Scientist: The target is an anti-sigma factor antagonist from Streptomyces: MIINREPHRSTAGFPVEVSEDTVTVRAGGEMDLVTADDLGHALAEALRHASPTRPVLVDFSQVTFCDSAGLNTLITARITAETNGTRIHLTGLNRQIHRLLEITGTLPLLTATT

The starting binder is: QLAEFEINAARALFELFKENDDDDDDDDDKRMLLRFFKRIGDRDEIKKFLKELIEEEDDEEVEKAIEIVEKFLKELQ

Computed backbone of the complex, before any changes:
């Protein structure tokens, strides 16, 4: 008895890699309303593996843009991490996103390593 | 309900339009900030905040502020 499944549809979100020292989320493309749910799910998964000795690192090196939905998702995850005593921060910001975080006043919050 | 980061972005965008900048750096910031808002789901809150910015202007600047807000909202369409 064999039940055929629908043809494969791989909806890979953003990769989450757990190591001894860090949990890394590799983001990419545009962070916006279309992708914010995938980003939020990846951040939630990363936070489940995080601890006071295993911070979450969000690699933005392949991210080209971030709108208000994307930024809200990051801020929400940062607040959750702080509540749990874990650290979360962004790396690899391009010039445009770095400037956006400066203008919005969120750069210290999202790039602090402490 | 606008988060503090949205308020900061909206005010920055308003000030960039107010300066009537043809500067390439300012044009990049305008384009970035307009794109930042294009996917926002609650435009009524943005409209309310922008109207408050108009009220902060001196009488002599009010007509320019209204034009800025109309241009801002048109770009968000």
């Amino acid at each position: 008895m064999i039940i055929n499944r629908e043809p494969h549809r791989s909806t890979a979100g953003f990769p989450v890699e757990v190591s001894e020292d860090t949990v890394t989320v590799r983001a990419g493309g545009e962070m916006d309303l279309v992708t914010a749910d995938d980003l939020g799910h990846a951040l939630a998964e990363a936070l489940r593996h995080a601890s006071p000795t295993r911070p979450v690192l969000v690699d933005f090196s392949q991210v080209t843009f971030c709108d208000s939905a994307g930024l809200n998702t990051l801020i929400t995850a940062r607040i959750t991490a702080e509540t749990n005593g874990t650290r979360i921060h962004l790396t690899g910001l391009n010039r445009q996103i770095h400037r956006l975080l400066e203008i919005t006043g969120t750069l210290p919050l999202l790039t602090a390593t402490t | 309900q606008l988060a503090e980061f949205e308020i900061n972005a909206a005010r920055a965008l308003f000030e960039l339009f107010k300066e009537n900048d043809d500067d390439d750096d300012d044009d990049d910031d305008k384009r970035m900030l307009l794109r930042f808002f294009k996917r926002i789901g609650d435009r009524d809150e943005i409209k309310k905040f922008l109207k408050e910015l108009i009220e902060e202007e001196d009488d002599e600047e009010v007509e320019k502020a209204i034009e800025i807000v109309e241009k801002f909202l048109k770009e968000l369409q």

All structures and binding effects here are computed, not measured.

Does A12F+D25N disrupt the binder's association with the target?

Colleague: Yes, it is predicted to disrupt it severely. A12, in helix 1, only grazes target I103, and loop residue D25 makes no lasting contact. The mutant has no reliable bound structure. Phenylalanine may crowd the interface edge, but neither mutation is isolated.

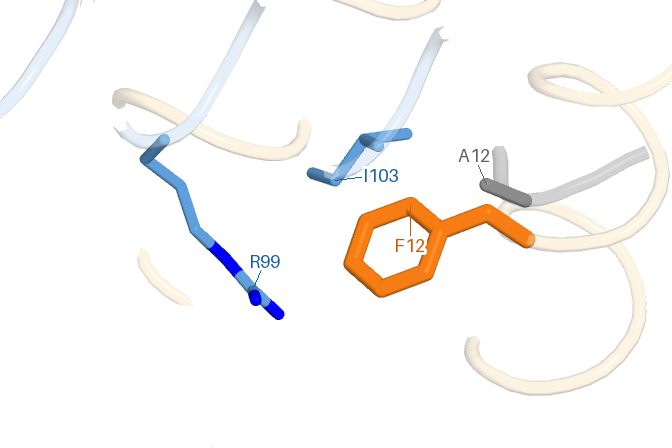
A12F overlaid on the earlier pose, with the old side chain gray, the new one orange, and target R99 and I103 blue. Only one of the repeated predictions is pictured each time, with dashes for its possible hydrogen bonds; a bond that most other predictions lack is treated as absent in the text.

Scientist: Does R39N+I40Q retain, exceed or fall short of the starting design's binding?

Colleague: Its predicted binding exceeds it, so both loop mutations carry forward. R39 rests against target L33, whereas N39 just brushes target L33 and D67. I40 has no regular partner, but the Q40 amide hydrogen-bonds to target S68, a plausible contribution to the gain.

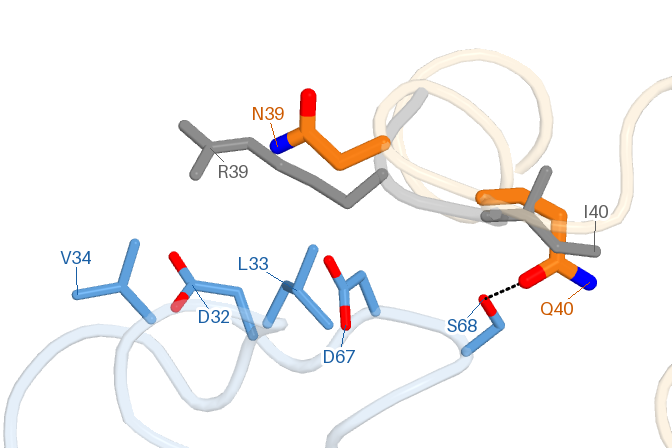
R39N+I40Q beside target L33, D67 and S68.

Scientist: What does adding E4P+E6Q do to binding?

Colleague: It leaves predicted binding about unchanged, and is not kept. In helix 1, position 4 has no consistent contact either way. Q6 turns a glancing contact with target S68 into a hydrogen bond, without a net benefit for the pair.

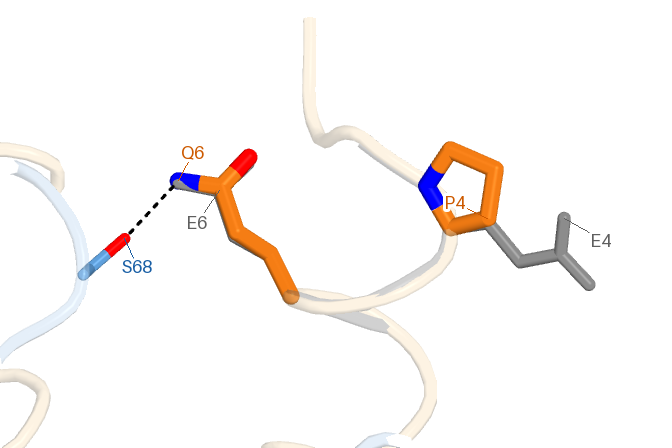
E4P+E6Q with target S68.

Scientist: Does F36R+Q40L disrupt association?

Colleague: Yes, modelled association suffers greatly, and no convincing pose emerges. F36, in helix 2, lies against target D67, S68, L71 and L100, with a backbone-to-backbone hydrogen bond to S68. Arginine probably brings charge into a greasy patch, while leucine cannot make Q40's side-chain hydrogen bond.

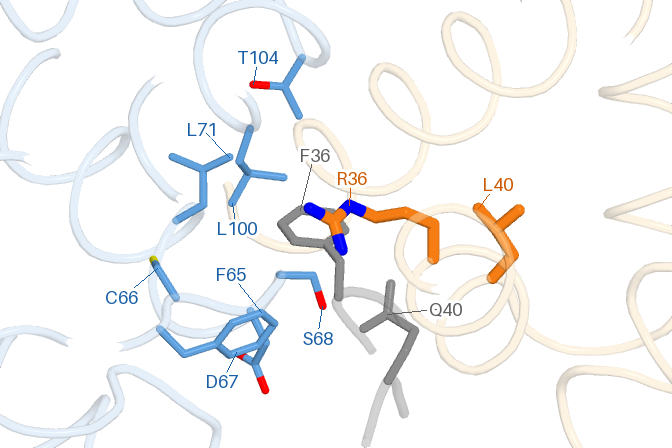
F36R+Q40L overlaid on the earlier pose, with target S68, L71 and L100.

Scientist: How does F5T+R35I compare with the best design so far?

Colleague: It falls far short in predicted binding, with no dependable pose. F5, in helix 1, covers target S68, L71, N72 and I75. R35, in helix 2, forms a salt bridge with target E30 and leans on target F65. Threonine likely covers too little surface, and isoleucine lacks the charge.

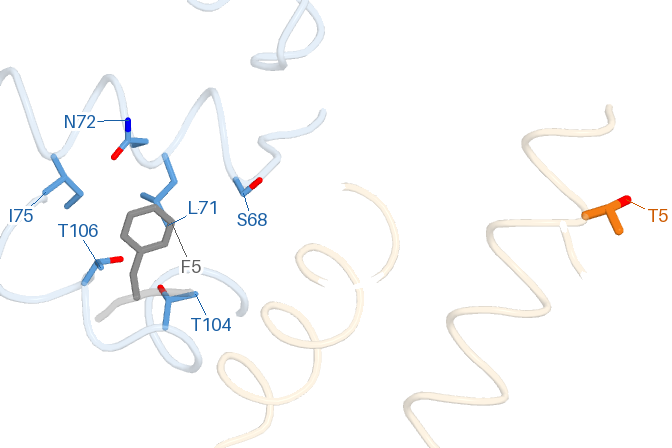
F5T overlaid on the earlier pose, with target S68, L71, N72 and I75.

Scientist: What is the effect of E6R+A9S?

Colleague: It greatly impairs computed binding. These helix 1 residues make only faint contacts, E6 with target S68 and A9 with target T104. The mutant cannot be placed reliably, which such light contacts do not explain.

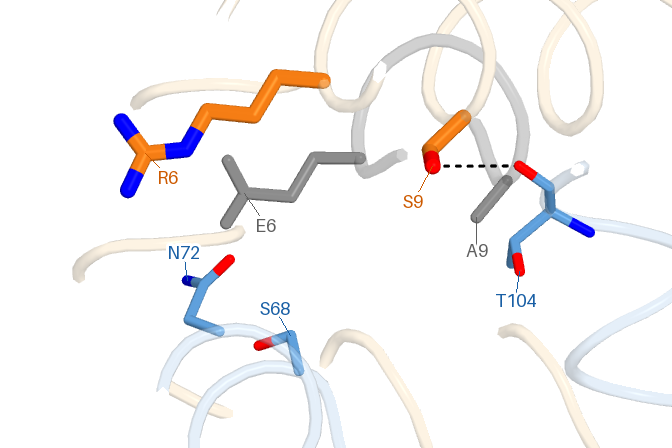
E6R+A9S near target S68, N72 and T104.

Scientist: Does N8F+F36Y interfere with association?

Colleague: Yes, the predicted loss is large, and the pose becomes uncertain. N8, in helix 1, sits against target T104 and hydrogen-bonds to its backbone, which a phenylalanine side chain cannot do. Tyrosine's hydroxyl may also be awkward near the target leucines beside F36.

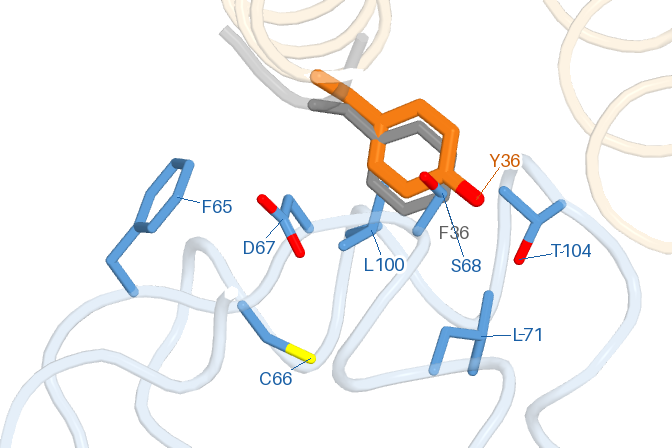
F36Y among target D67, S68, L71 and L100.

Scientist: Does E6V+L33K match, beat or trail the best design so far?

Colleague: It trails far behind in the predictions, with no trustworthy pose. Binder L33, in helix 2, makes a hydrophobic contact with target I103, which charged lysine probably suits poorly. E6 only skims target S68, though valine there could also weaken the helix.

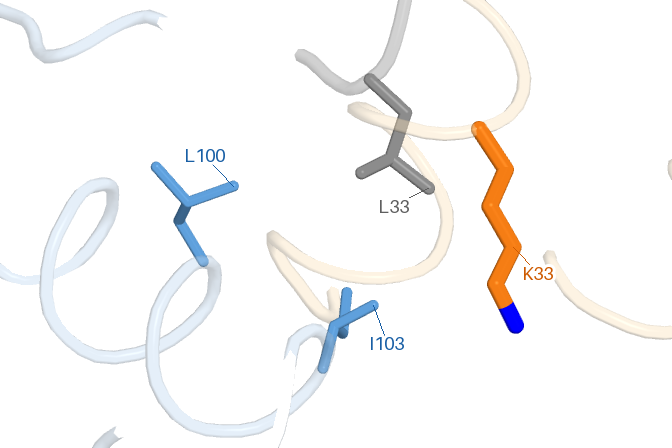
Binder L33K overlaid on the earlier pose, with target L100 and I103.

Scientist: How does D29N+F36R affect binding?

Colleague: It sharply impairs predicted binding, leaving the placement unresolved. D29, in helix 2, touches target R99 and I103 and forms a salt bridge with R99. Asparagine gives up that charge, while arginine again replaces the ring facing the target's leucines. Either could be costly.

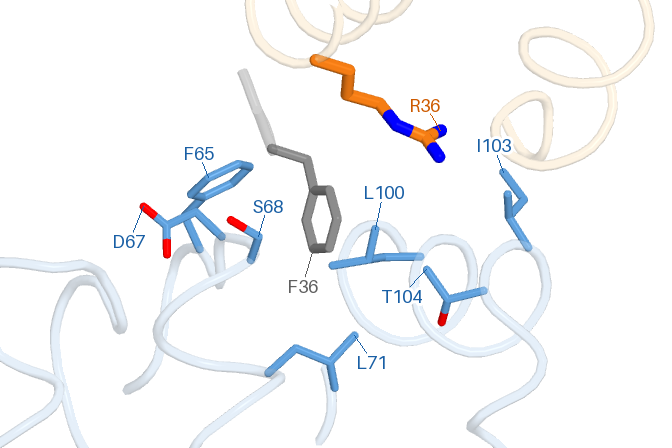
F36R overlaid on the earlier pose, with target D67, S68, L71 and L100.

Scientist: Is association disrupted by N8D+A9D?

Colleague: Yes, heavily so in the model, which finds no credible pose. Both original residues meet target T104, N8 through a hydrogen bond. Aspartate lacks asparagine's side-chain donor, and two adjacent negative charges may be hard to shield from water here.

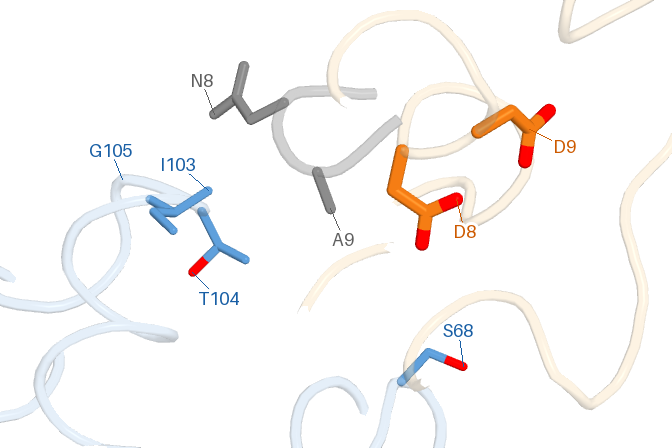
N8D+A9D overlaid on the earlier pose, with target I103, T104 and G105.

Scientist: Where does A12W+R35Y stand against the best design so far?

Colleague: Its expected binding falls far short. W12 contacts target I103 more fully than alanine does, and Y35 still meets target F65. However, the salt bridge to target E30 disappears, as does F36's backbone hydrogen bond with target S68. Extra packing apparently does not compensate.

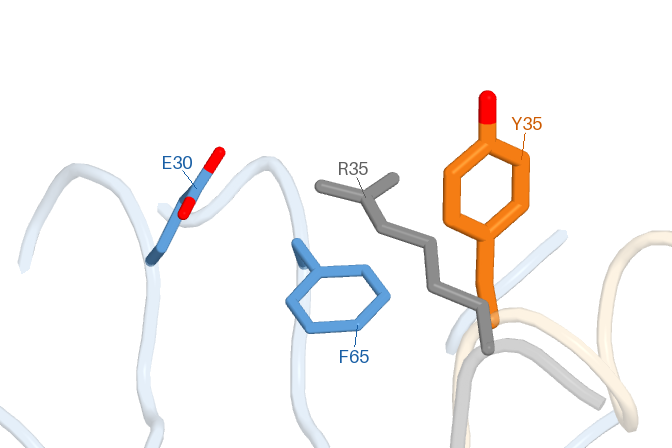
R35Y beside target E30 and F65.

Scientist: What does E6P+D29M do to binding?

Colleague: It greatly impairs modelled binding, and no clear pose remains. Methionine cannot reproduce D29's salt bridge with target R99. E6 hardly touches the target, but proline could distort helix 1 right beside F5.

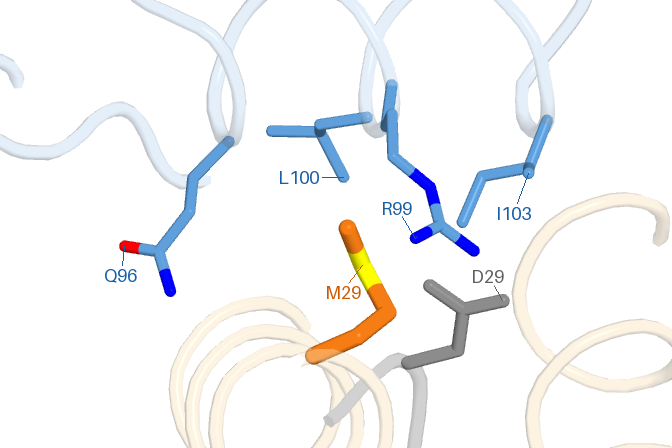
D29M near target Q96, R99 and I103.

Scientist: Does D29N+F36W disrupt association?

Colleague: Yes, a severe disruption is predicted, without a reliable pose. The charge that pairs with target R99 is gone, and tryptophan may be too bulky for F36's place beside target L71 and L100.

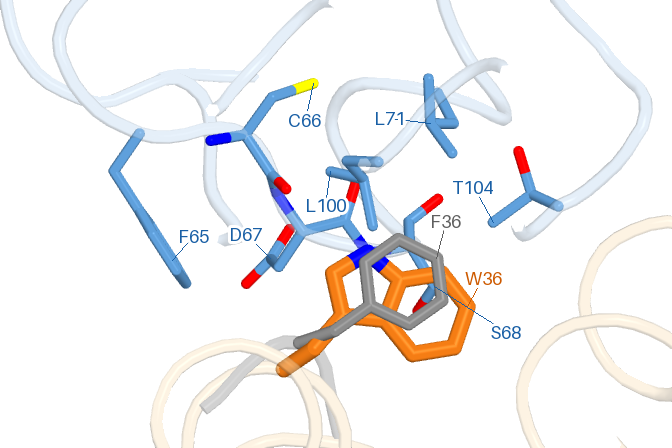
F36W among target F65, S68, L71 and L100.

Scientist: Does M32I+F36W retain, exceed or fall short of the best design so far?

Colleague: It falls short in predicted binding, though less drastically. M32, in helix 2, reaches target Q96, R99 and L100, while branched I32 misses L100. W36 loses target L71 and the backbone bond to S68, but gains target F65 and a hydrogen bond to C66's backbone. Binder R35 loses its salt bridge too. New links from binder E6 to target S68 and binder D28 to target R95 seem insufficient compensation.

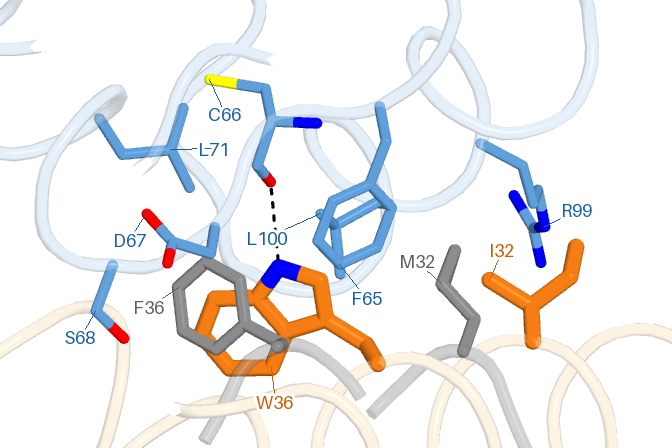
M32I+F36W with target F65, C66, L71, R99 and L100.

Scientist: What happens to binding with A9L+M32A?

Colleague: It is expected to weaken greatly, and the bound arrangement is unclear. Alanine is probably too short to replace M32 against target Q96, R99 and L100. Leucine may also crowd the spot where A9 brushes target T104.

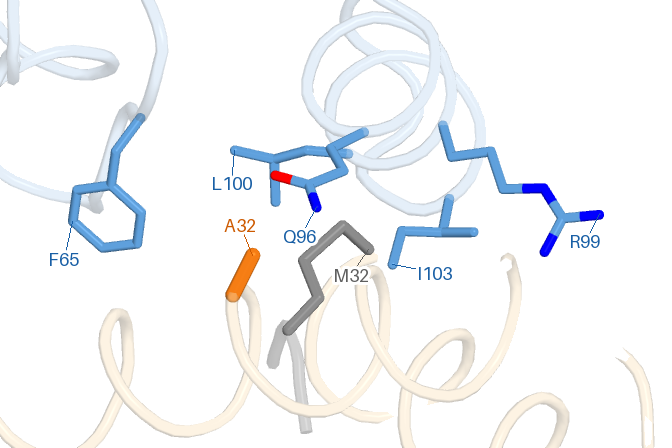
M32A facing target Q96, R99 and L100.

Scientist: Does D28E+I46L disrupt association?

Colleague: No, predicted association is promoted, and both mutations carry forward. D28, in helix 2, has no stable target contact, whereas E28 forms a salt bridge with target R95, probably thanks to its longer reach. Position 46, in helix 3, stays off the interface, though an indirect contribution remains possible.

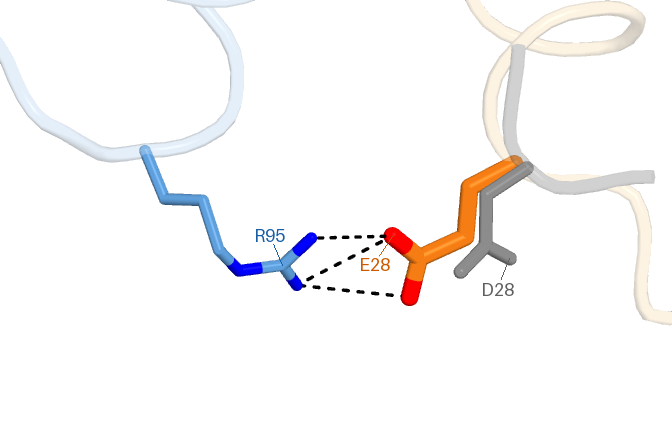
D28E with target R95.

Scientist: How does E6Q+K18F compare with this new best design?

Colleague: Its computed binding falls short. Q6 hydrogen-bonds to target S68, while position 18, also in helix 1, has no lasting contact either way. Binder K38 gains a salt bridge with target D32, and binder K38 and N39 engage target D67. However, E28 loses its bridge to target R95 and D29 its packing against target R99, which may outweigh those gains.

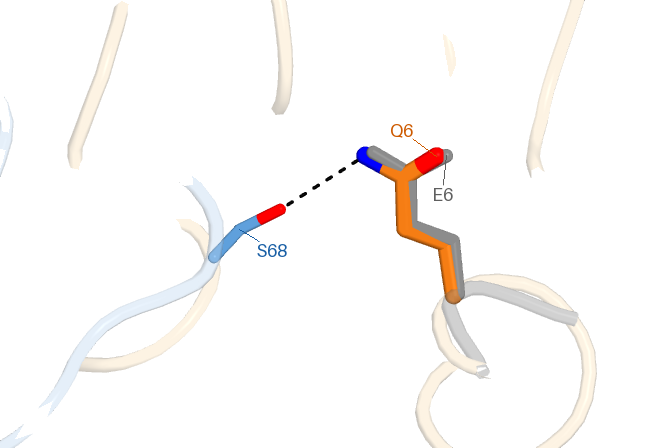
E6Q beside target S68.

Scientist: Which design is best overall?

Colleague: The one carrying D28E+R39N+I40Q+I46L, predicted to bind far better than the start: QLAEFEINAARALFELFKENDDDDDDDEDKRMLLRFFKNQGDRDELKKFLKELIEEEDDEEVEKAIEIVEKFLKELQ

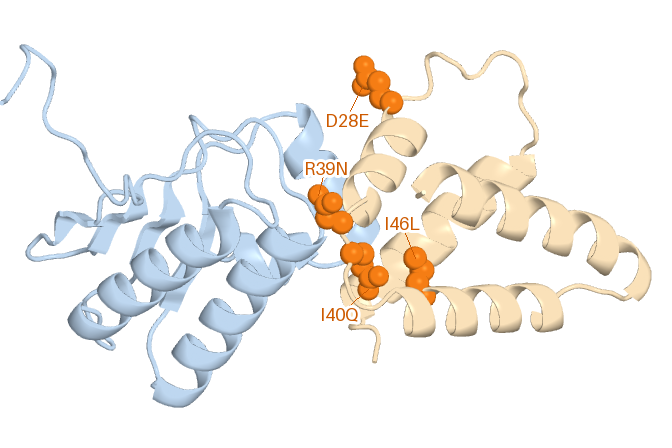
The final complex, with the target pale blue, the binder pale orange and the mutated side chains as orange spheres.

Scientist: What does this target want from a binder?

Colleague: The predictions favor a hydrophobic center: phenylalanine at binder position 5 against target L71 and I75, another at 36 against L71 and L100, methionine at 32 reaching L100, and leucine at 33 on I103. Around it, they favor binder N8 bonding to target T104's backbone, and salt bridges from binder E28, D29 and R35 to target R95, R99 and E30, respectively. Neutral amides suit loop positions 39 and 40, although in the final model N39 rests on target L33 and Q40's hydrogen bond is not evident.

They disfavor charge in the hydrophobic center, larger rings at 36, replacing the small alanines at 9 and 12, and giving up those salt bridges. Since every mutant pairs two mutations, each single-position preference remains an inference.